The target was a protein from Streptosporangiaceae containing an RNA polymerase sigma-70 region 2 domain. The binding site lay mostly on its helices and mixed hydrophobic side chains with charged ones, many of them acidic. The starting design was a 68-residue minibinder that faced this site with its first and third helices.

Target sequence: MEADSRFAEFVAERGDALLRYGYVLAGNPHDAADLVQEALLKLRAAWPRVRLKENPESYARTTMARLHIAAWRLRRREQPACPVGDEMYVIDLSKIE

Starting binder: EVIRIILAYMRRFRSSDLSEEEARRLFDRVEREARSLRELARREGPAAERAFDFFLRLLRRRLRRRRR

All structures and outcomes here were model predictions, and none was tested experimentally. Each step made substitutions in the running best, initially the starting design, and was compared with it. Substitutions were carried forward only where stated.

## Step 1: Phe54Asp + Arg65Phe

Binding under Phe54Asp + Arg65Phe was predicted to be severely impaired, and the variant could not be placed reliably on the target. In the third helix, binder Phe54 had rested against target Val11, Gly15, Leu19 and Val36, while binder Arg65 had formed a salt bridge to target Asp31. Burying a carboxylate in that nonpolar patch was probably costly, although the loss of the arginine may also have contributed.

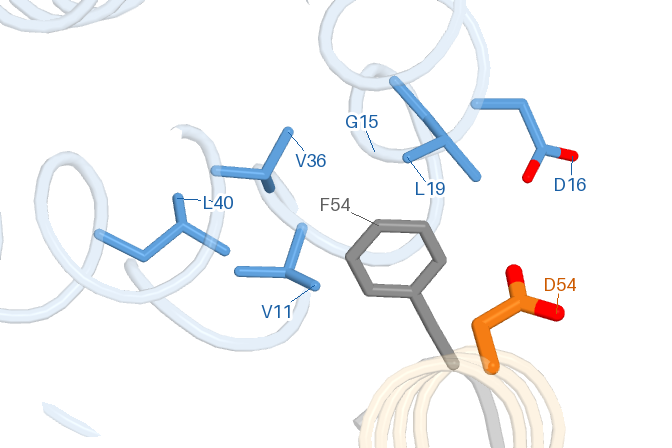
Phe54Asp laid onto the earlier pose near target Val11, Gly15, Leu19 and Val36, with the old side chain gray, the new one orange and target residues blue. The close-ups each come from a single predicted structure, whose polar contacts are dashed; some don't hold up in repeat predictions, and the text doesn't count them.

## Step 2: Arg14Ala + Arg64Lys

With Arg14Ala + Arg64Lys in place, the modelled binder held the target about as well as before. In the first helix, alanine gave up Arg14's salt bridge to target Glu38 and its packing against target Leu41. Binder Lys64 leaned on target His30, which the arginine had only grazed. Either the salt bridge was worth little or the lysine compensated.

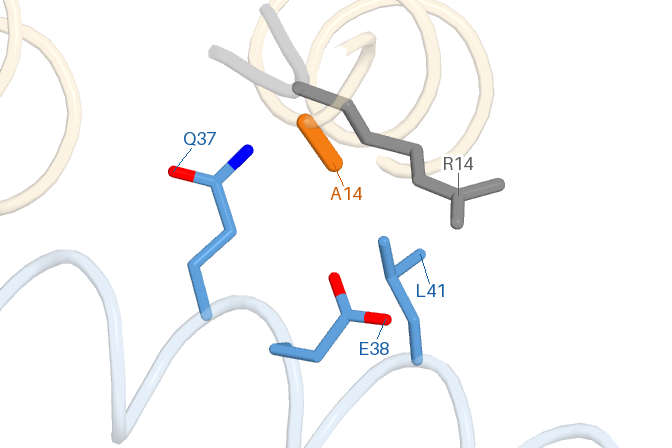
Arg14Ala beside target Gln37, Glu38 and Leu41, with the old binder laid onto the new pose.

## Step 3: Glu1Ser + Arg4Ala

When introduced into the binder, Glu1Ser + Arg4Ala greatly improved predicted binding. The N-terminal glutamate had lain against target Met1, whereas serine hydrogen-bonded to target Asp4. Binder position 4 only brushed that aspartate, before and after. Replacing a negative charge with a hydrogen-bond donor plausibly suited the target's acidic N-terminus, though the substitutions were not tested separately. Both were carried forward in the new running best.

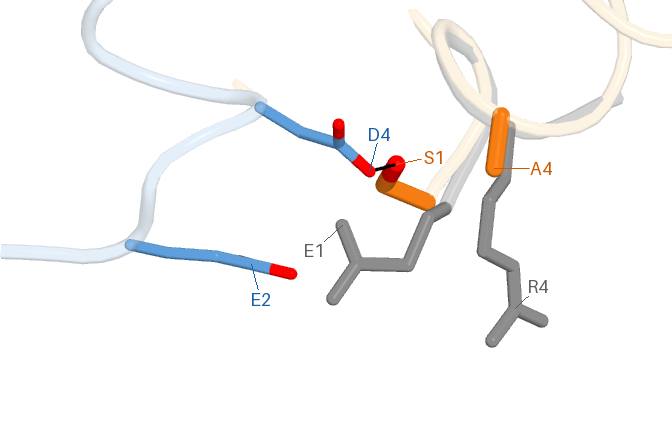
Glu1Ser + Arg4Ala beside target Glu2 and Asp4, with the old binder laid onto the new pose.

## Step 4: Ala48Thr + Leu58Ile

The Ala48Thr + Leu58Ile mutant looked like a wash in the predictions. Binder position 48 remained at the fringe, near target Ala8. In the middle of the third helix, Leu58 had contacted target Ala33, Val36 and Gln37, while isoleucine contacted target Leu19 and Ala33. The similarly sized side chain seemed to trade one set of neighbours for another.

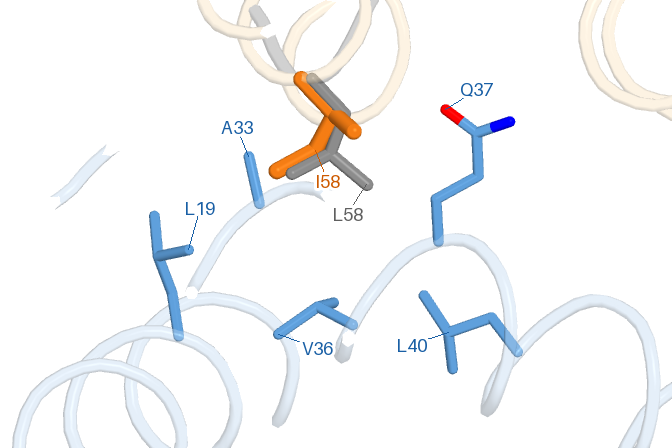
Leu58Ile among target Leu19, Ala33, Val36, Gln37 and Leu40.

## Step 5: Leu7Ser + Leu58Ile

Under Leu7Ser + Leu58Ile, predicted binding was impaired. Binder Leu7, in the first helix, had packed against target Phe7, Leu41 and Arg44, and serine reached only the arginine. Binder Arg11 also came close to the like charge of target Arg44. Ile58 met target Leu19, Ala33 and Gln37 and had been tolerated in step 4, so the lost hydrophobic packing at position 7 was the likelier cause.

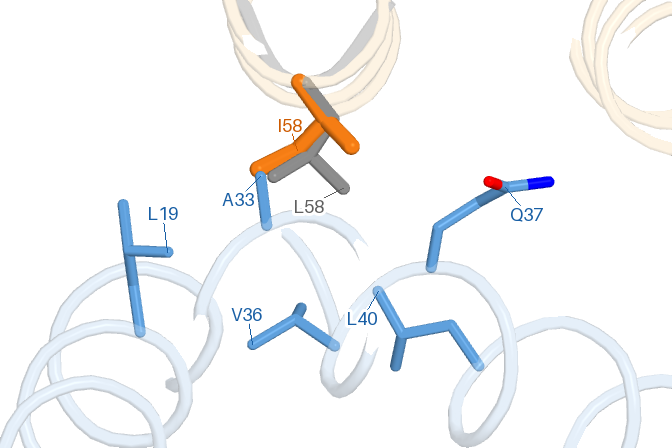
Leu58Ile with target Leu19, Ala33, Val36, Gln37 and Leu40 around it.

## Step 6: Phe13Tyr + Arg61Tyr

With Phe13Tyr + Arg61Tyr in place, the binder was expected to bind less well. Binder position 13 still just skimmed target Gln37. Tyr61 kept the arginine's backbone hydrogen bond with target His30 and its contact with target Ala33. Binder Arg14 lost a contact with target Ser94, but the local contacts offered no clear explanation.

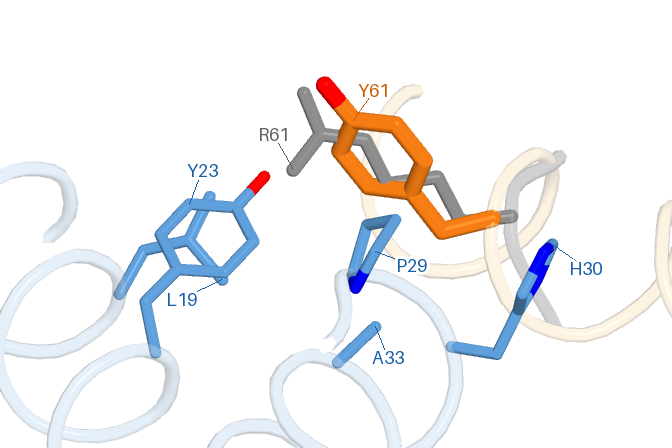
Arg61Tyr near target Tyr23, Pro29, His30 and Ala33.

## Step 7: Ile3Asn + Leu58Ala

Introducing Ile3Asn + Leu58Ala sharply weakened predicted binding and left no dependable model of the complex. Binder Ile3 had covered target Asp4, Phe7 and Ala8, and binder Leu58 had filled the space by target Ala33, Val36 and Gln37. Making one polar and shortening the other presumably stripped hydrophobic packing from both binding helices at once.

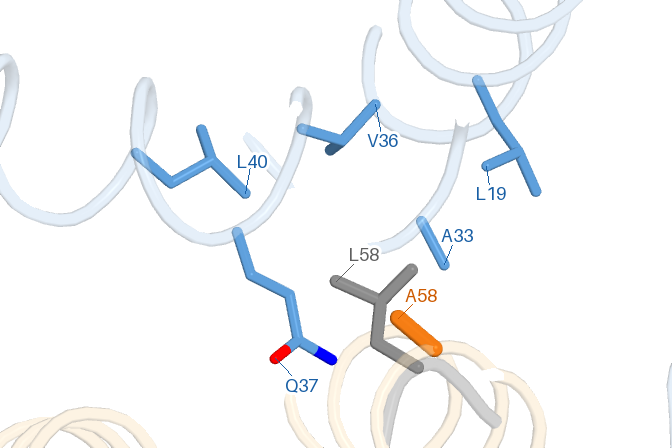
Leu58Ala near target Leu19, Ala33, Val36 and Gln37.

## Step 8: Ser1Glu + Pro46Ser

The Ser1Glu + Pro46Ser mutant looked like a large step backward in the model. Restoring glutamate removed the hydrogen bond to target Asp4, and binder Arg65 lost its salt bridges to target Asp31 and Asp34. The result fitted the reading of step 3. However, although binder position 46 made no lasting target contact, losing its proline could have altered the start of the third helix.

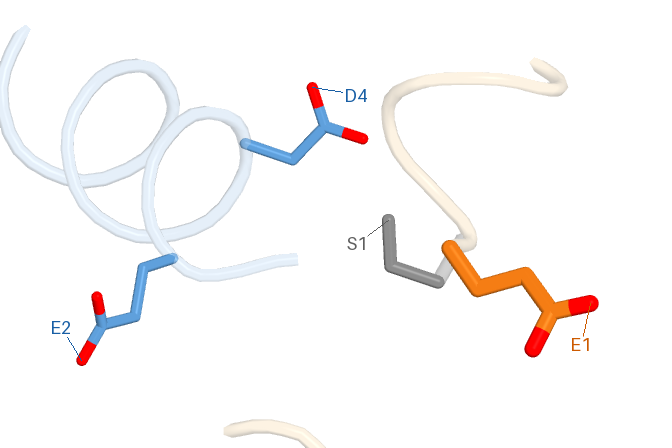
Ser1Glu beside target Glu2 and Asp4.

## Step 9: Arg11Phe + Arg50Lys

Binding under Arg11Phe + Arg50Lys was computed to be weaker. Binder Arg11 had lain against target Leu41, which phenylalanine hardly reached, while Lys50 kept the arginine's contact with target Ala12. A rigid ring may have followed the surface less well than arginine's flexible chain, but the lysine could not be ruled out.

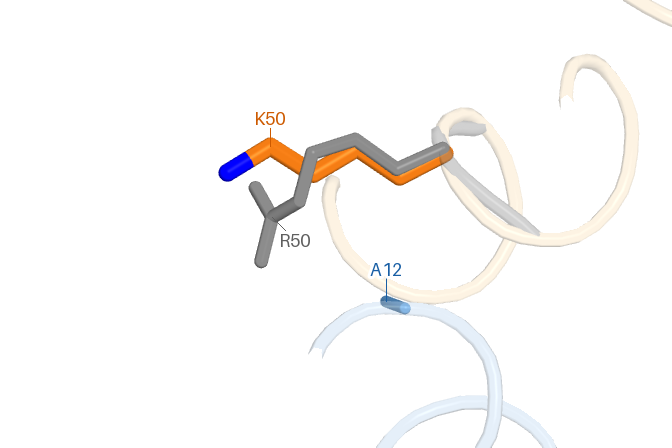
Arg50Lys beside target Ala12.

## Step 10: Ala51Ile + Arg61Phe

With Ala51Ile + Arg61Phe in place, the binder fared far worse in predicted binding. Ile51 faced target Ala8 and Val11, as alanine had, and Phe61 added a contact with target Pro29. Meanwhile, binder Phe55 lost target Val11, and binder Ser1 lost its hydrogen bond. The larger, branched residue at 51 may have crowded a close fit between helices, although a ring at 61 had also accompanied a decline in step 6.

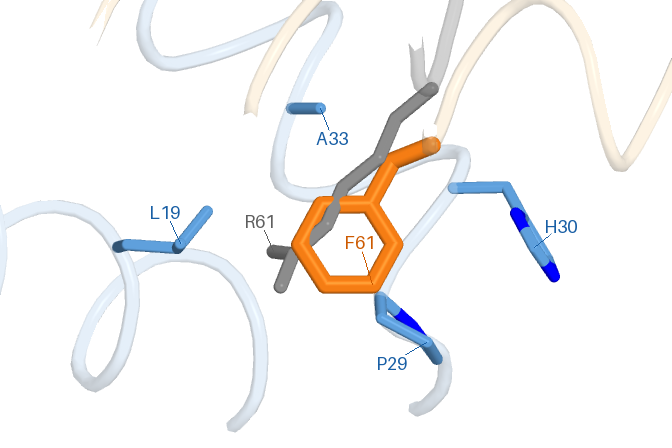
Arg61Phe near target Leu19, Pro29, His30 and Ala33.

## Step 11: Phe13His + Arg14Lys

When introduced together, Phe13His + Arg14Lys impaired modelled binding. Binder Lys14 lost the salt bridge to target Glu38 and the packing against target Leu41 and Ser94, while His13 lost a marginal contact with target Gln37. Since removing Arg14 had been tolerated in step 2, suspicion fell on position 13, where phenylalanine may have supported the binder's own fold.

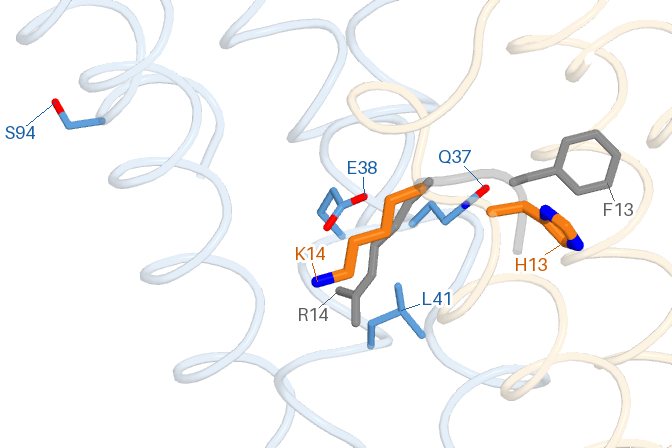
Phe13His + Arg14Lys near target Gln37, Glu38, Leu41 and Ser94.

## Step 12: Phe55Met + Leu58Ile

The Phe55Met + Leu58Ile mutant looked like an improvement in predicted binding. Binder Phe55 had touched target Phe7, Val11 and Leu40, and methionine retained only Val11. Binder Ile58 now spanned target Leu19, Ala33, Val36 and Gln37. Isoleucine had brought no gain in steps 4 and 5, so the flexible methionine a turn away may have let it settle more fully. Both substitutions were carried forward in the new running best.

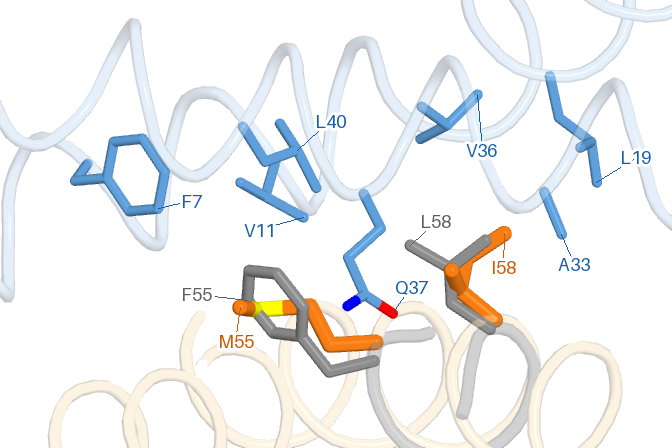
Phe55Met + Leu58Ile among target Phe7, Val11, Leu19, Ala33, Val36, Gln37 and Leu40.

## Step 13: Met10Ser + Arg57Glu

Under Met10Ser + Arg57Glu, predicted binding was roughly preserved. Binder Ser10 still touched target Gln37 and Leu41, without the backbone hydrogen bond that Met10 had made with Gln37. Reversing the charge at binder position 57 removed a salt bridge to target Asp16. Neither polar interaction appeared essential.

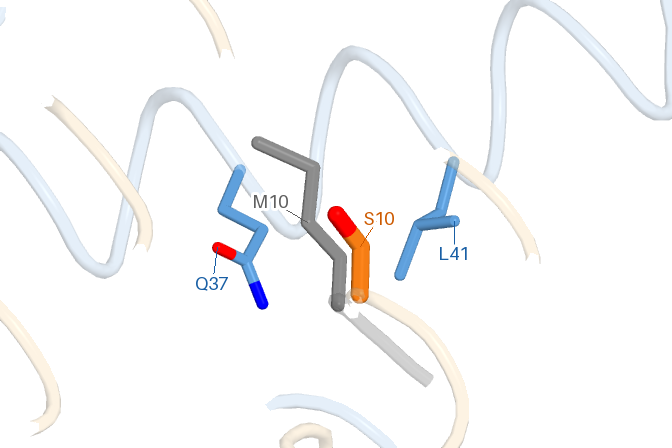
Met10Ser beside target Gln37 and Leu41.

## Step 14: Met10Lys + Leu59Thr

With Met10Lys + Leu59Thr in place, the binder was predicted to bind far less well, and its pose shifted. Binder Lys10 lost target Leu41 and the backbone hydrogen bond with target Gln37. Binder Thr59 hydrogen-bonded to that glutamine, which leucine had scarcely reached. Because serine had been tolerated at 10, the trouble more likely lay in the added charge or in losing a leucine that may have braced the binder's core.

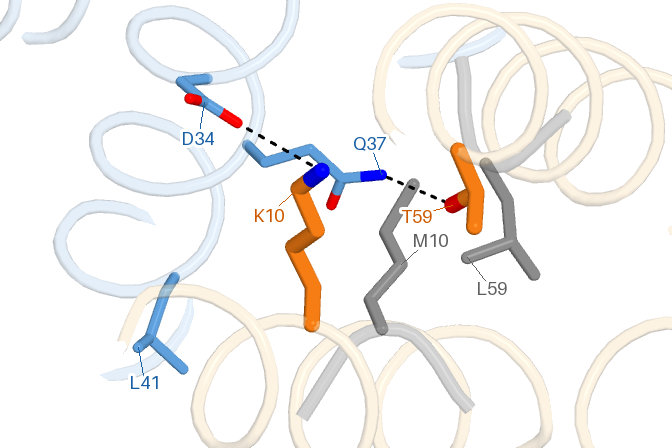
Met10Lys + Leu59Thr near target Asp34, Gln37 and Leu41.

## Step 15: Met10Ile + Arg50Phe

Introducing Met10Ile + Arg50Phe severely impaired predicted binding, and no trustworthy pose emerged. Binder Met10 had sat against target Gln37 and Leu41, and binder Arg50 against target Ala12. Branching near the backbone at 10 may have fitted poorly, or removing the positive charge at 50 may have hurt beside an acidic stretch of the target. The pair could not distinguish these explanations.

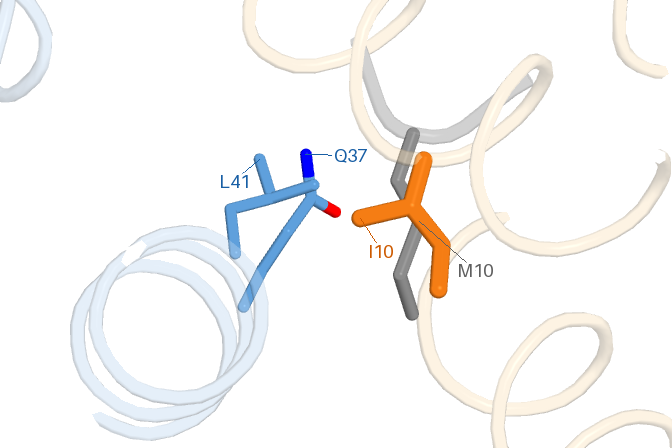
Met10Ile laid onto the earlier pose beside target Gln37 and Leu41.

## Step 16: Arg50Tyr + Arg65His

The Arg50Tyr + Arg65His mutant looked like a step backward in the predictions. Binder Tyr50 kept the contact with target Ala12. Binder His65 still met target His30 but lost the salt bridges to target Asp31 and Asp34, and binder Arg61 lost its backbone hydrogen bond. Short and mostly neutral, histidine was probably a poor partner for the aspartates, though tyrosine may have shared the cost.

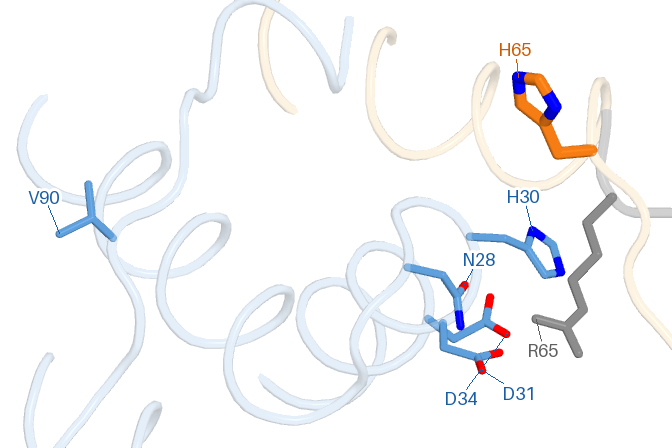
Arg65His near target His30, Asp31 and Asp34.

## Step 17: Ala47Leu + Arg68Glu

Binding under Ala47Leu + Arg68Glu was expected to be weaker. Binder Leu47 kept alanine's contact with target Glu9 and added target Ala12. At the binder's C-terminus, glutamate lost arginine's glancing contacts with target His30 and Glu87, and binder Arg61 lost a hydrogen bond to target Tyr23. Crowding at 47 or a negative charge near target Glu87 could have outweighed the added packing.

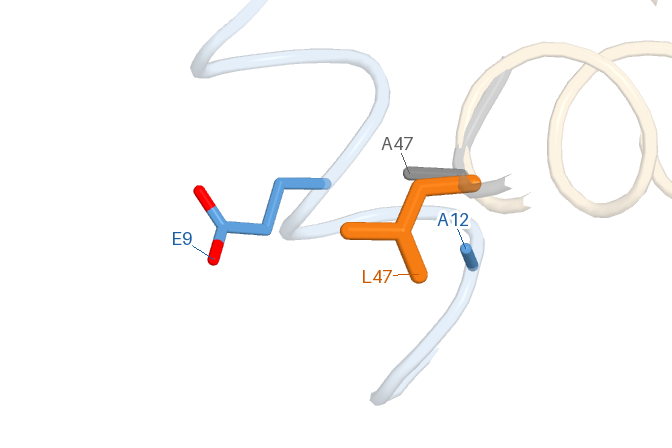
Ala47Leu beside target Glu9 and Ala12.

## Step 18: Arg11Ser + Phe13His

With Arg11Ser + Phe13His in place, the binder bound less well in the model. Binder Ser11 was left with only slight contact with target Leu41, and binder Met10 lost that leucine too. Binder His13 still grazed target Gln37. As in step 9, reduced cover over target Leu41 may have mattered, but histidine at 13 had also accompanied a decline in step 11.

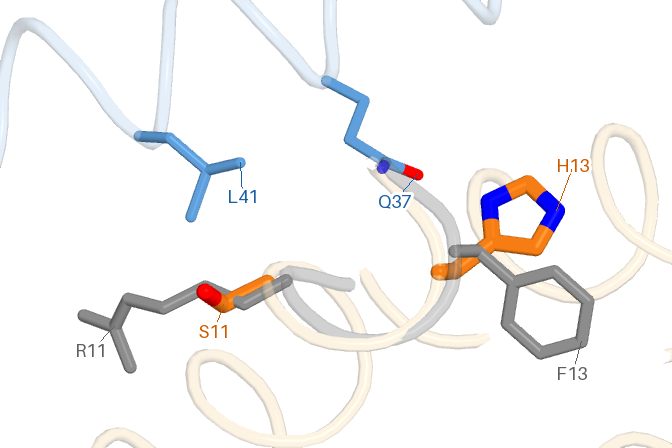
Arg11Ser + Phe13His near target Gln37 and Leu41.

## The final design and the target's preferences

The best design overall came from step 12 and carried Glu1Ser + Arg4Ala + Phe55Met + Leu58Ile. Its interface was modelled with confidence, and its predicted binding was far better than that of the starting design.

Final binder: SVIAIILAYMRRFRSSDLSEEEARRLFDRVEREARSLRELARREGPAAERAFDFMLRILRRRLRRRRR

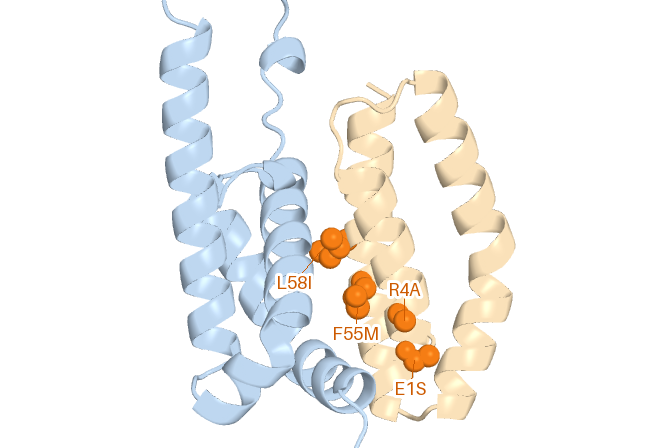
The final complex, with the target pale blue, the binder pale orange and side chains that differ from the start shown as orange spheres.

Because substitutions came in pairs, preferences at single positions remained inferences. The predictions favored a hydrophobic centre, with binder Phe54, Met55 and Ile58 over the surface formed by target Val11, Leu19, Ala33 and Val36. They also favored aliphatic residues at binder positions 3 and 7, over target Phe7, Ala8 and Leu41, and small ones at 47 and 51, where the helices met closely.

Around that centre, the predictions favored a small hydrogen-bond donor at binder position 1 for target Asp4, and arginine at 65 for target Asp31 and Asp34. Every variant that replaced binder Arg11, Phe13, Arg50 or Arg61 fared worse, whereas the salt bridges from binder Arg14 and Arg57 seemed dispensable. Binder position 10 accepted methionine or serine, while variants with lysine or isoleucine there fared badly. The changes the predictions argued against were polar or shortened side chains in the hydrophobic centre, extra bulk at 47 and 51, and negative charge at either end of the binder.